# Residue Substitutions in a Three-Helix Minibinder Against a Sortase Family Protein

The target is an LPXTG-site transpeptidase (sortase) family protein; enzymes of this family attach proteins to the bacterial cell surface. The site poses a mixed chemical problem. Aromatic and aliphatic side chains form greasy patches, and close to them lie lysines, arginines, histidines and an acidic loop. A binder must therefore bury nonpolar surface while giving the charged and polar groups suitable partners. The starting design is a minibinder of 66 residues with three helices. Structures and binding outcomes alike are computed here, and none is measured.

Target sequence: MKIWLTSFSVFILIILGCQPPQSYAAESLTGSKPEFIKIPALSIRAEIAPFGLSNYEQIPPDGEKVFWYEDGVNPGGPGNAVIAGHFDDYVGPAVFYHLHELKTGDYIYIVTENDYILTYQVEDVETYKRAEAPVKSIFHGSGKSKLNLVTCSGYYSKKEKTHSHRTVVTAALKGKSYPYQPITEPPL

Starting binder sequence: LREEYYEAQRQRVVAAFREAKAEVERLAREDTPESRQRRKDTVAGAFREWVVSFLSVDPEERERLR

Here is the predicted structure of the unmutated complex.
């Protein structure tokens, strides 16, 4: 009978393997999923629906909502958040029909799922021919928090099967506010 | 009808996103800076196709469907 102890020394190797997550958590906390957009200069108040890889099969035609590119940047986070909306639909002018009428200095408000209000100020309103729209800069920003609003514009081209132009509004994040505080009170 | 008008555009958009999703999954097998950038570009391309195809309404078809 041989009982050569199965001596299991206490393994303390674990103490150095437990690091806090080195994940993107801090950057995720700087941006939020949007729920509503308000553009007072255009009398726009619209629901924002996410659109992308998670739900592309269920998108209805809707001229009154706007659509957030959910696979991109969250509003309030670093980079360019993108929201698109119809210029027109089957019943006439849609939510972004007048988007080209925005001016530098106008305000855009995003209400987030966490009840933050993100305040953006328009810095650029451009209408591009379809082939000249700056796709790279619309979707891929330089790290500053910006919002791009996109719609079609111009005339409908039967040859191209789309509108001739794109209107792009670029706005910079100017502030974040809380309409009330369920957790902490804002400083003023 | 209105749904028939949008069905072709919807199918094009769905095909583009389905293709983009498959490509993203393929690229995710090798997690490199280049692979991450190509995944972002792939999904952005599908979203742009949606803007082109779905948000652009032919006025003649709209008038016919009224």
């Amino acid at each position: 009978m041989k009982i050569w102890l199965t001596s299991f020394s206490v393994f303390i190797l674990i103490i150095l393997g437990c690091q806090p997550p080195q994940s993107y958590a801090a950057e995720s906390l700087t941006g939020s999923k949007p729920e509503f957009i308000k553009i007072p200069a255009l009398s726009i108040r619209a629901e924002i629906a996410p659109f992308g890889l998670s739900n592309y099969e269920q998108i209805p035609p809707d001229g009154e909502k706007v659509f957030w590119y959910e696979d991109g940047v969250n509003p309030g986070g670093p980079g360019n958040a993108v929201i698109a909306g119809h210029f027109d639909d089957y019943v006439g002018p849609a939510v972004f029909y007048h988007l080209h009428e925005l001016k530098t200095g106008d305000y855009i408000y995003i209400v987030t799922e966490n009840d933050y209000i993100l305040t953006y100020q328009v810095e650029d309103v451009e209408t591009y021919k379809r082939a000249e729209a700056p796709v790279k800069s619309i979707f891929h920003g330089s790290g500053k928090s910006k919002l791009n609003l996109v719609t079609c514009s111009g005339y409908y081209s039967k040859k191209e099967k789309t509108h001739s132009h794109r209107t792009v509004v670029t706005a910079a994040l100017k502030g974040k506010s809380y309409p009330y505080q369920p957790i902490t009170e804002p400083p003023l | 009808l209105r749904e028939e008008y949008y069905e072709a555009q919807r199918q094009r958009v769905v095909a583009a996103f389905r293709e983009a999703k498959a490509e993203v999954e393929r690229l995710a097998r090798e997690d490199t800076p280049e692979s991450r950038q190509r995944r972002k570009d792939t999904v952005a391309g599908a979203f742009r196709e949606w803007v082109v195809s779905f948000l652009s309404v032919d006025p003649e078809e709209r008038e016919r469907l009224r």

In the starting model, binder helix 1 lies along target residues Phe51 to Glu57, Pro61 and Tyr90. Helix 2 covers the strand residues Phe51, Phe67, Tyr69 and Ala84 together with Phe139. The loop after it and helix 3 meet Asp88, Tyr156, Lys158 and Thr162. Each trial below alters the running best, which at first is the starting design.

## 1. Trial 1: Arg10 to Ala and Phe54 to Ile

Binder Arg10, on helix 1, makes only marginal contact with target Ile59. Binder Phe54, near the end of helix 2, packs against the same residue.

The target bound by the doubly substituted variant is predicted to associate less readily than the running best, which stays as it was. Ala10 has no steady contact, and Ile54 only grazes target His86. Binder Asp41 also loses its hydrogen bond to target His140. Losing the aromatic ring over Ile59 may contribute, but the two substitutions cannot be separated.

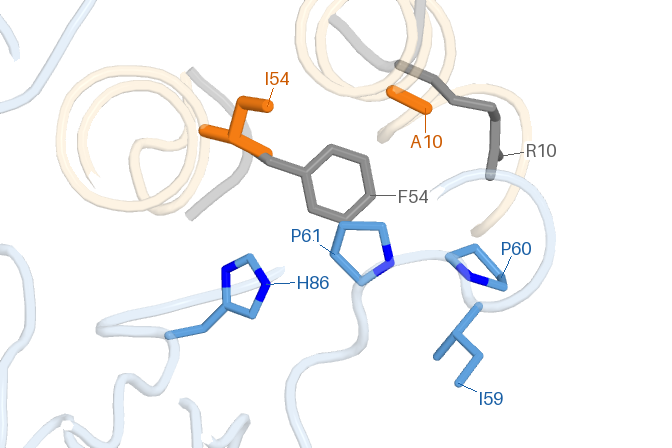
Close-up of the Arg10 to Ala and Phe54 to Ile substitutions, with the old side chains gray, the new ones orange and target residues Ile59, Pro60, Pro61 and His86 blue. The close-ups each come from a single predicted structure, whose polar contacts are dashed; the text goes by what most predictions agree on, which may be fewer bonds.

## 2. Trial 2: Phe17 to Val and Ala44 to Tyr

Binder Phe17, on helix 1, sits against target Phe51, Gly52, Leu53 and Tyr56. Binder Ala44, on helix 2, packs on target Phe139, and its backbone hydrogen-bonds to Tyr69.

Relative to the running best, predicted binding deteriorates, and neither substitution is kept. The model places neither new side chain reliably, so its contacts cannot explain the result. Valine is much smaller than phenylalanine and tyrosine much larger than alanine; either change could matter.

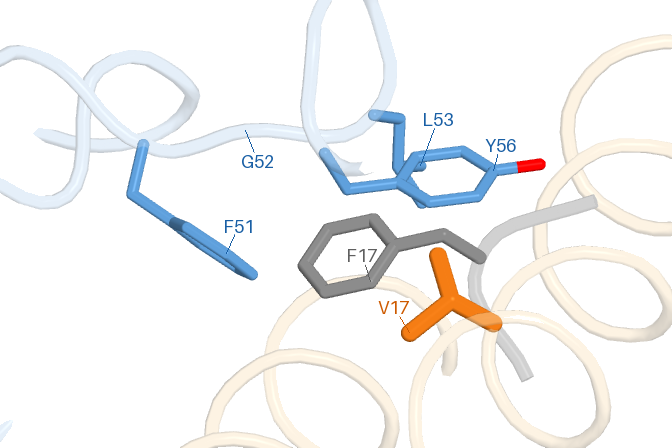
Close-up of the Phe17 to Val substitution beside target residues Phe51, Gly52, Leu53 and Tyr56.

## 3. Trial 3: Val52 to Ser

Binder Val52 lies on helix 2. Its backbone hydrogen-bonds to target Thr162, and its side chain packs on the same residue.

The Val52 to Ser substitution enhances predicted affinity for the target, and it is carried forward into a new running best. The backbone hydrogen bond persists, and Ser52 adds one to target Arg166. The likely reason is polarity: a small hydroxyl group suits a charged arginine better than a hydrocarbon side chain does. Elsewhere, Asp41 gains a salt bridge with target Lys136.

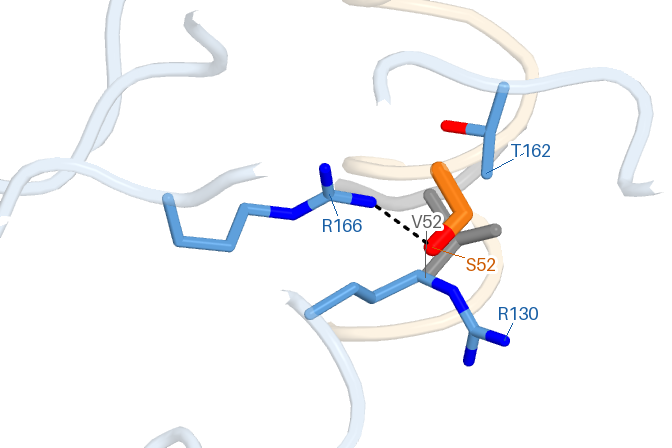
Close-up of the Val52 to Ser substitution beside target residues Arg130, Thr162 and Arg166.

## 4. Trial 4: Val51 to Trp and Arg62 to Lys

Binder Val51, on helix 2, makes slight contact with target Ala84, Cys152 and Arg166. Binder Arg62, on helix 3, forms a salt bridge with target Asp88 and packs on Asp89 and Tyr90.

For binding to the target, this pair is predicted to be harmful, and the running best is retained. Lys62 reproduces the contacts of Arg62. Trp51 gains broad packing on target Ile138, Phe139, Val150, Thr151 and Arg166, so its own contacts do not explain the loss. The bulk of tryptophan may disturb its surroundings, since Asp41 loses its salt bridge with Lys136 and Leu55 its packing on Ala84.

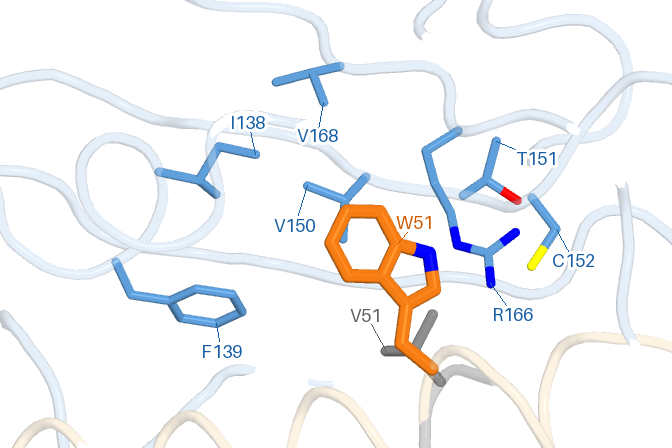
Close-up of the Val51 to Trp substitution with target residues Ile138, Phe139, Val150, Thr151, Cys152, Arg166 and Val168.

## 5. Trial 5: Trp50 to Gly

Binder Trp50, on helix 2, packs on target Phe51 and Phe67, two aromatic residues on neighbouring strands.

The target bound by the Gly50 variant is predicted to associate about as readily as the running best, and the substitution is not carried forward. Gly50 retains only a faint contact with Phe51. On helix 1, Tyr5 now packs on target Tyr90, while Tyr6 packs on Pro61 and hydrogen-bonds to Asp89. These gains may offset the lost aromatic packing.

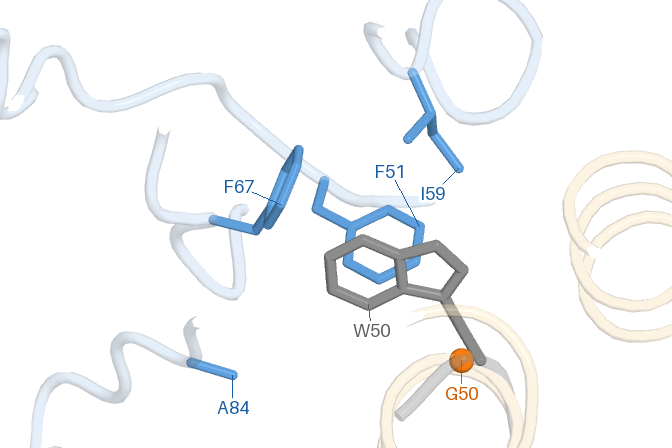
Close-up of the Trp50 to Gly substitution beside target residues Phe51, Ile59, Phe67 and Ala84.

## 6. Trial 6: Ala44 to Leu and Ser56 to Arg

Binder Ala44 supplies the backbone hydrogen bond to target Tyr69 and packs on Phe139. Binder Ser56, in the loop after helix 2, hydrogen-bonds to target Thr162 and His163, including the backbone of His163.

Relative to the running best, predicted binding deteriorates sharply, and both substitutions are dropped. Leu44 packs on target Val135, Lys136 and Phe139 but loses the backbone hydrogen bond. Arg56 reaches the backbone of Lys161 and gives up the bonds to Thr162 and His163. Placing a positive charge beside a lysine is plausibly unfavourable, yet the trial does not show which substitution does the damage.

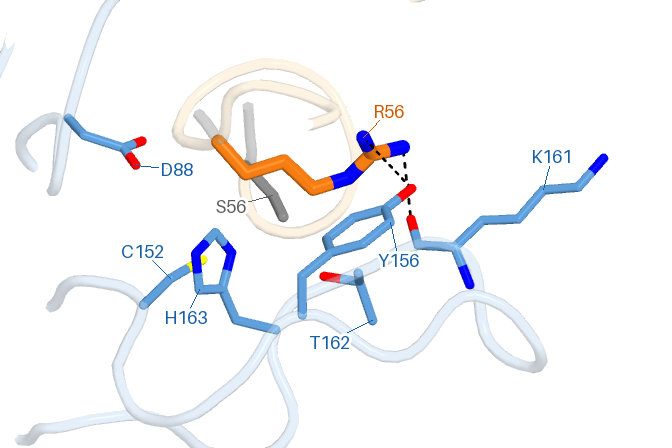
Close-up of the Ser56 to Arg substitution among target residues Asp88, Cys152, Tyr156, Lys161, Thr162 and His163.

## 7. Trial 7: Asp58 to Phe

Binder Asp58, in the loop before helix 3, packs on target Tyr156 and forms a salt bridge with Lys158.

The Asp58 to Phe substitution reduces predicted affinity for the target, and the running best stands. Phe58 still packs on both residues, but it carries no charge. The loss of the salt bridge with Lys158 is the probable reason, although Asp41 also loses its own with Lys136.

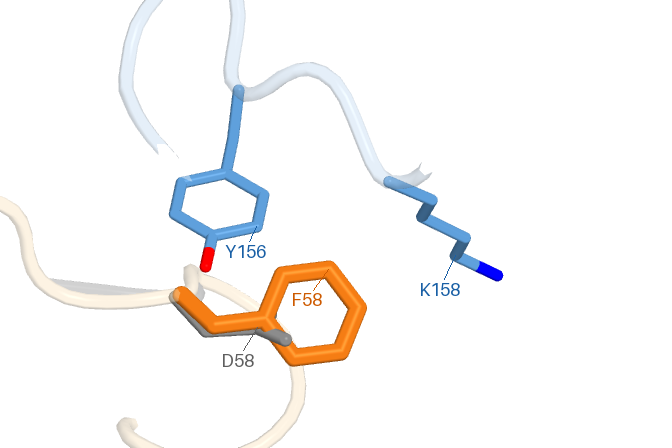
Close-up of the Asp58 to Phe substitution beside target residues Tyr156 and Lys158.

## 8. Trial 8: Asp41 to Asn

Binder Asp41, on helix 2, forms a salt bridge with target Lys136 and a hydrogen bond to His140.

For binding to the target, Asp41 to Asn is predicted to be nearly inconsequential, and aspartate remains in the running best. Asn41 is neutral, so the salt bridge disappears while the hydrogen bond to His140 persists. The charge pair with Lys136 apparently contributes little here.

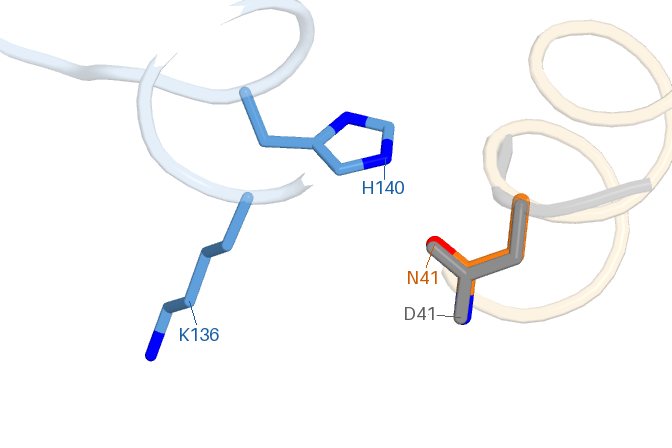
Close-up of the Asp41 to Asn substitution beside target residues Lys136 and His140.

## 9. Trial 9: Phe17 to Leu

Binder Phe17 still packs on target Phe51, Gly52, Leu53 and Tyr56. This trial alters it alone.

The target bound by the Leu17 variant is predicted to associate far less readily than the running best, which is unchanged. Leu17 keeps Phe51 and Tyr56 but loses Gly52 and Leu53. A shorter side chain probably reaches less of this surface. Contacts made by Asp41 and the backbone of Ala44 vanish as well, so the disturbance extends beyond the substituted position.

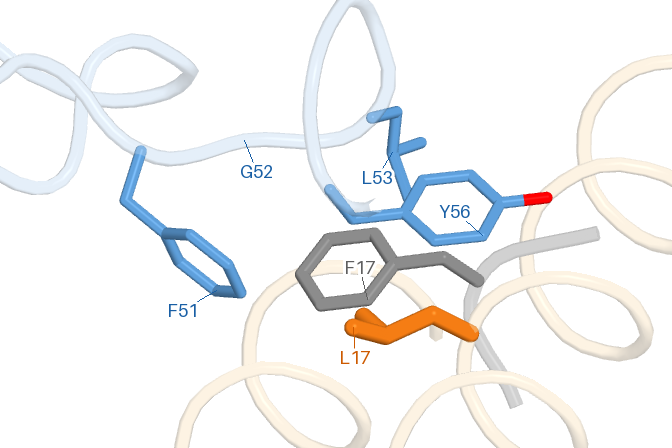
Close-up of the Phe17 to Leu substitution beside target residues Phe51, Gly52, Leu53 and Tyr56.

## 10. Trial 10: Arg48 to Tyr and Leu55 to Met

Binder Arg48, on helix 2, packs on target Val135 and Phe139. Binder Leu55, in the following loop, packs on target Phe67, Ala84, Gly85 and His86.

Relative to the running best, predicted binding improves, and both substitutions are carried forward. Tyr48 packs on target Ala133, Val135, Phe139 and Arg166, and its side chain hydrogen-bonds to the backbone of Arg130. Met55 keeps every contact of Leu55, with an added backbone-to-backbone hydrogen bond to Phe87. Tyrosine's combination of aromatic surface and a polar hydroxyl may suit this mixed patch, but the trial does not divide the credit.

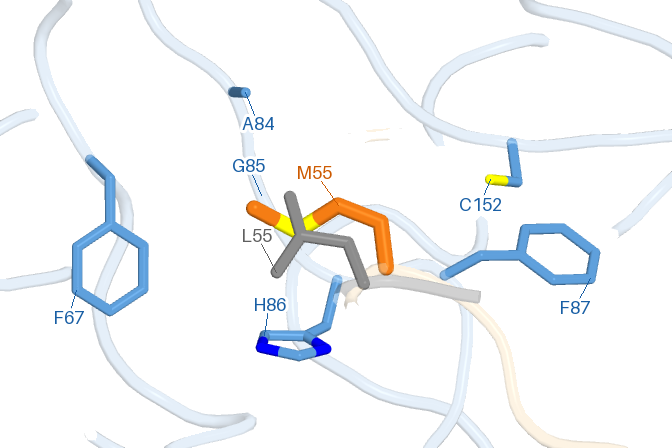
Close-up of the Leu55 to Met substitution among target residues Phe67, Ala84, Gly85, His86, Phe87 and Cys152.

## 11. Trial 11: Tyr48 to Leu

Binder Tyr48, newly introduced on helix 2, packs on target Ala133, Val135, Phe139 and Arg166 and hydrogen-bonds to the backbone of Arg130.

The Tyr48 to Leu substitution reduces predicted affinity for the target, and tyrosine stays. Leu48 packs only on Val135 and Phe139. Leucine has no polar group to replace the hydrogen bond to Arg130, which probably accounts for part of the loss.

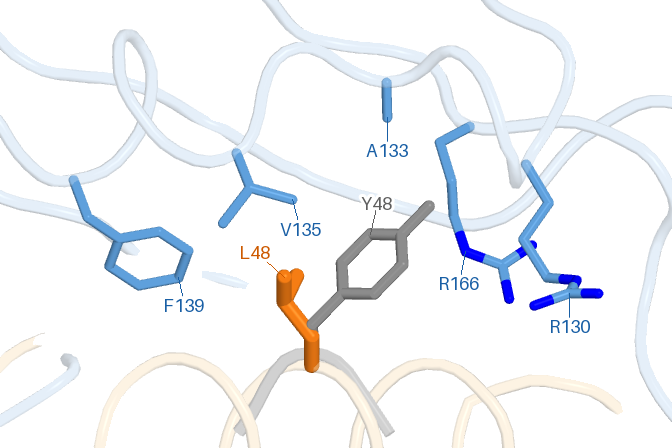
Close-up of the Tyr48 to Leu substitution beside target residues Arg130, Ala133, Val135, Phe139 and Arg166.

## 12. Trial 12: Phe17 to Met

Binder Phe17 again occupies the helix 1 contact with target Phe51, Gly52, Leu53 and Tyr56.

For binding to the target, Phe17 to Met is predicted to be nearly inconsequential, and phenylalanine is retained. Met17 touches all four residues. Methionine is longer than leucine, which suggests that reach matters more here than an aromatic ring.

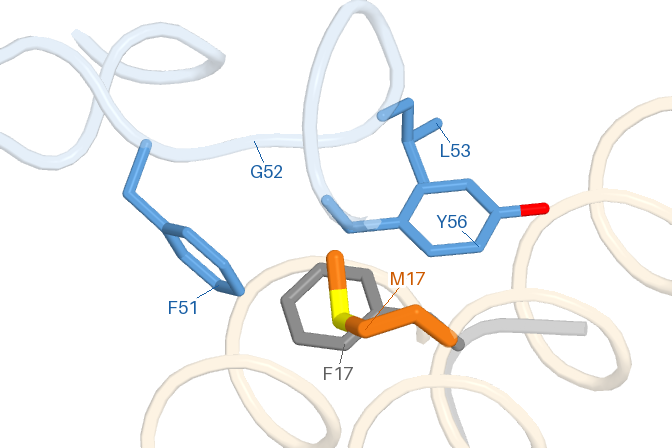
Close-up of the Phe17 to Met substitution beside target residues Phe51, Gly52, Leu53 and Tyr56.

## 13. Trial 13: Arg2 to Gln

Binder Arg2, near the start of helix 1, packs on target Tyr90.

The target bound by the Gln2 variant is predicted to associate about as readily as the running best, which keeps arginine. Gln2 also packs on Tyr90. Since glutamine is neutral, a positive charge seems unnecessary for this contact.

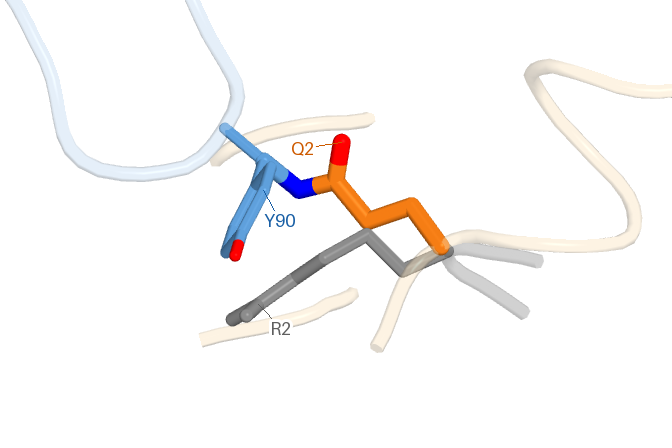
Close-up of the Arg2 to Gln substitution beside target residue Tyr90.

## 14. Trial 14: Phe54 to Met

In the running best, binder Phe54 packs on target Ile59, and its backbone hydrogen-bonds to His86.

Relative to the running best, predicted binding persists almost unchanged, and the substitution is not adopted. Met54 keeps the backbone hydrogen bond but loses the packing on Ile59. That packing therefore appears to add little, though small contact changes elsewhere may compensate.

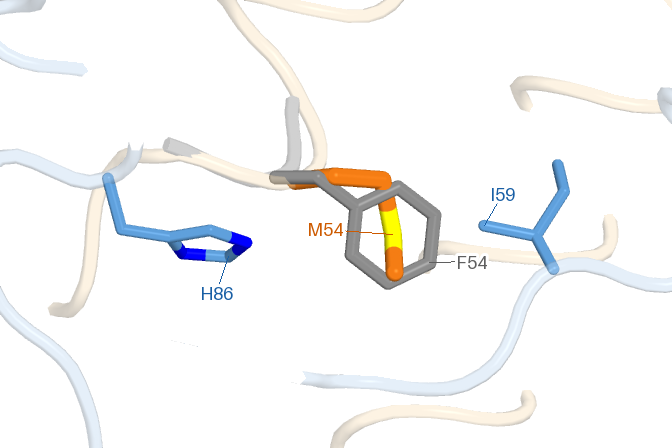
Close-up of the Phe54 to Met substitution beside target residues Ile59 and His86.

## 15. Trial 15: Trp50 to Phe

Binder Trp50 packs on target Phe51 and Phe67, as it does before its earlier replacement by glycine.

The Trp50 to Phe substitution enhances predicted affinity for the target and is carried forward. Phe50 packs on the same two residues, so these contacts alone do not explain the gain. A smaller ring may keep the aromatic packing at less cost in bulk, which is compatible with the near-neutral result for glycine.

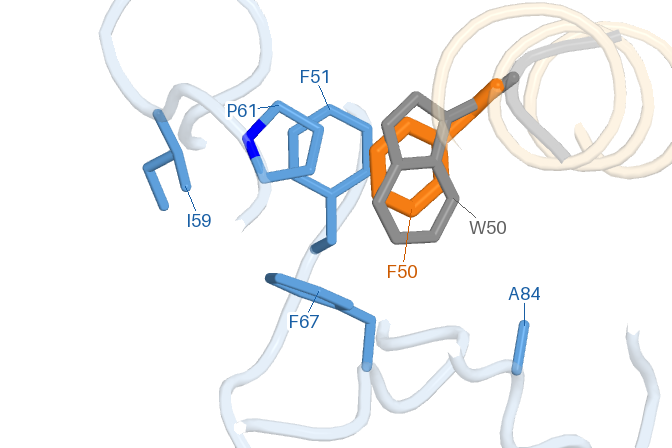
Close-up of the Trp50 to Phe substitution among target residues Phe51, Ile59, Pro61, Phe67 and Ala84.

## The final design

The last running best is the overall best. It combines Val52 to Ser, Arg48 to Tyr, Leu55 to Met and Trp50 to Phe, and its predicted binding is far better than that of the starting design.

Final binder sequence: LREEYYEAQRQRVVAAFREAKAEVERLAREDTPESRQRRKDTVAGAFYEFVSSFMSVDPEERERLR

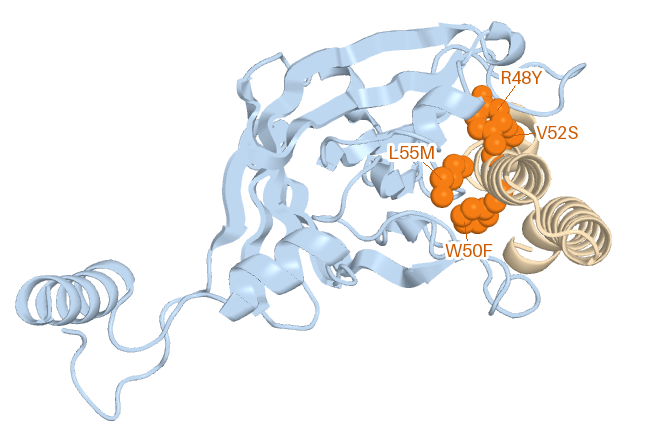
The whole final complex, with the target pale blue, the binder pale orange and the side chains that differ from the start shown as orange spheres.

## What this target wants from a binder

The predictions favor a long nonpolar side chain at binder position 17, where it covers target Phe51 to Tyr56. Phenylalanine and methionine serve about equally; leucine is much worse, and valine fares poorly in a paired trial. At position 50, facing Phe51 and Phe67, phenylalanine is preferred to tryptophan, while glycine roughly matches tryptophan in an earlier background.

Position 48 favors tyrosine over leucine, consistent with a need for both packing and a polar group near Arg130. Its advantage over arginine is less certain, because methionine at position 55 arrives with it. Position 52 favors a small polar serine near Arg166.

At position 58, an acidic residue should face Lys158; an uncharged aromatic is predicted to be worse. Positions 2, 41 and 54 are more permissive, tolerating glutamine, asparagine and methionine respectively. The predictions also advise caution with leucine at 44, arginine at 56 and tryptophan at 51, although each is tried only alongside another substitution, so its individual effect remains open.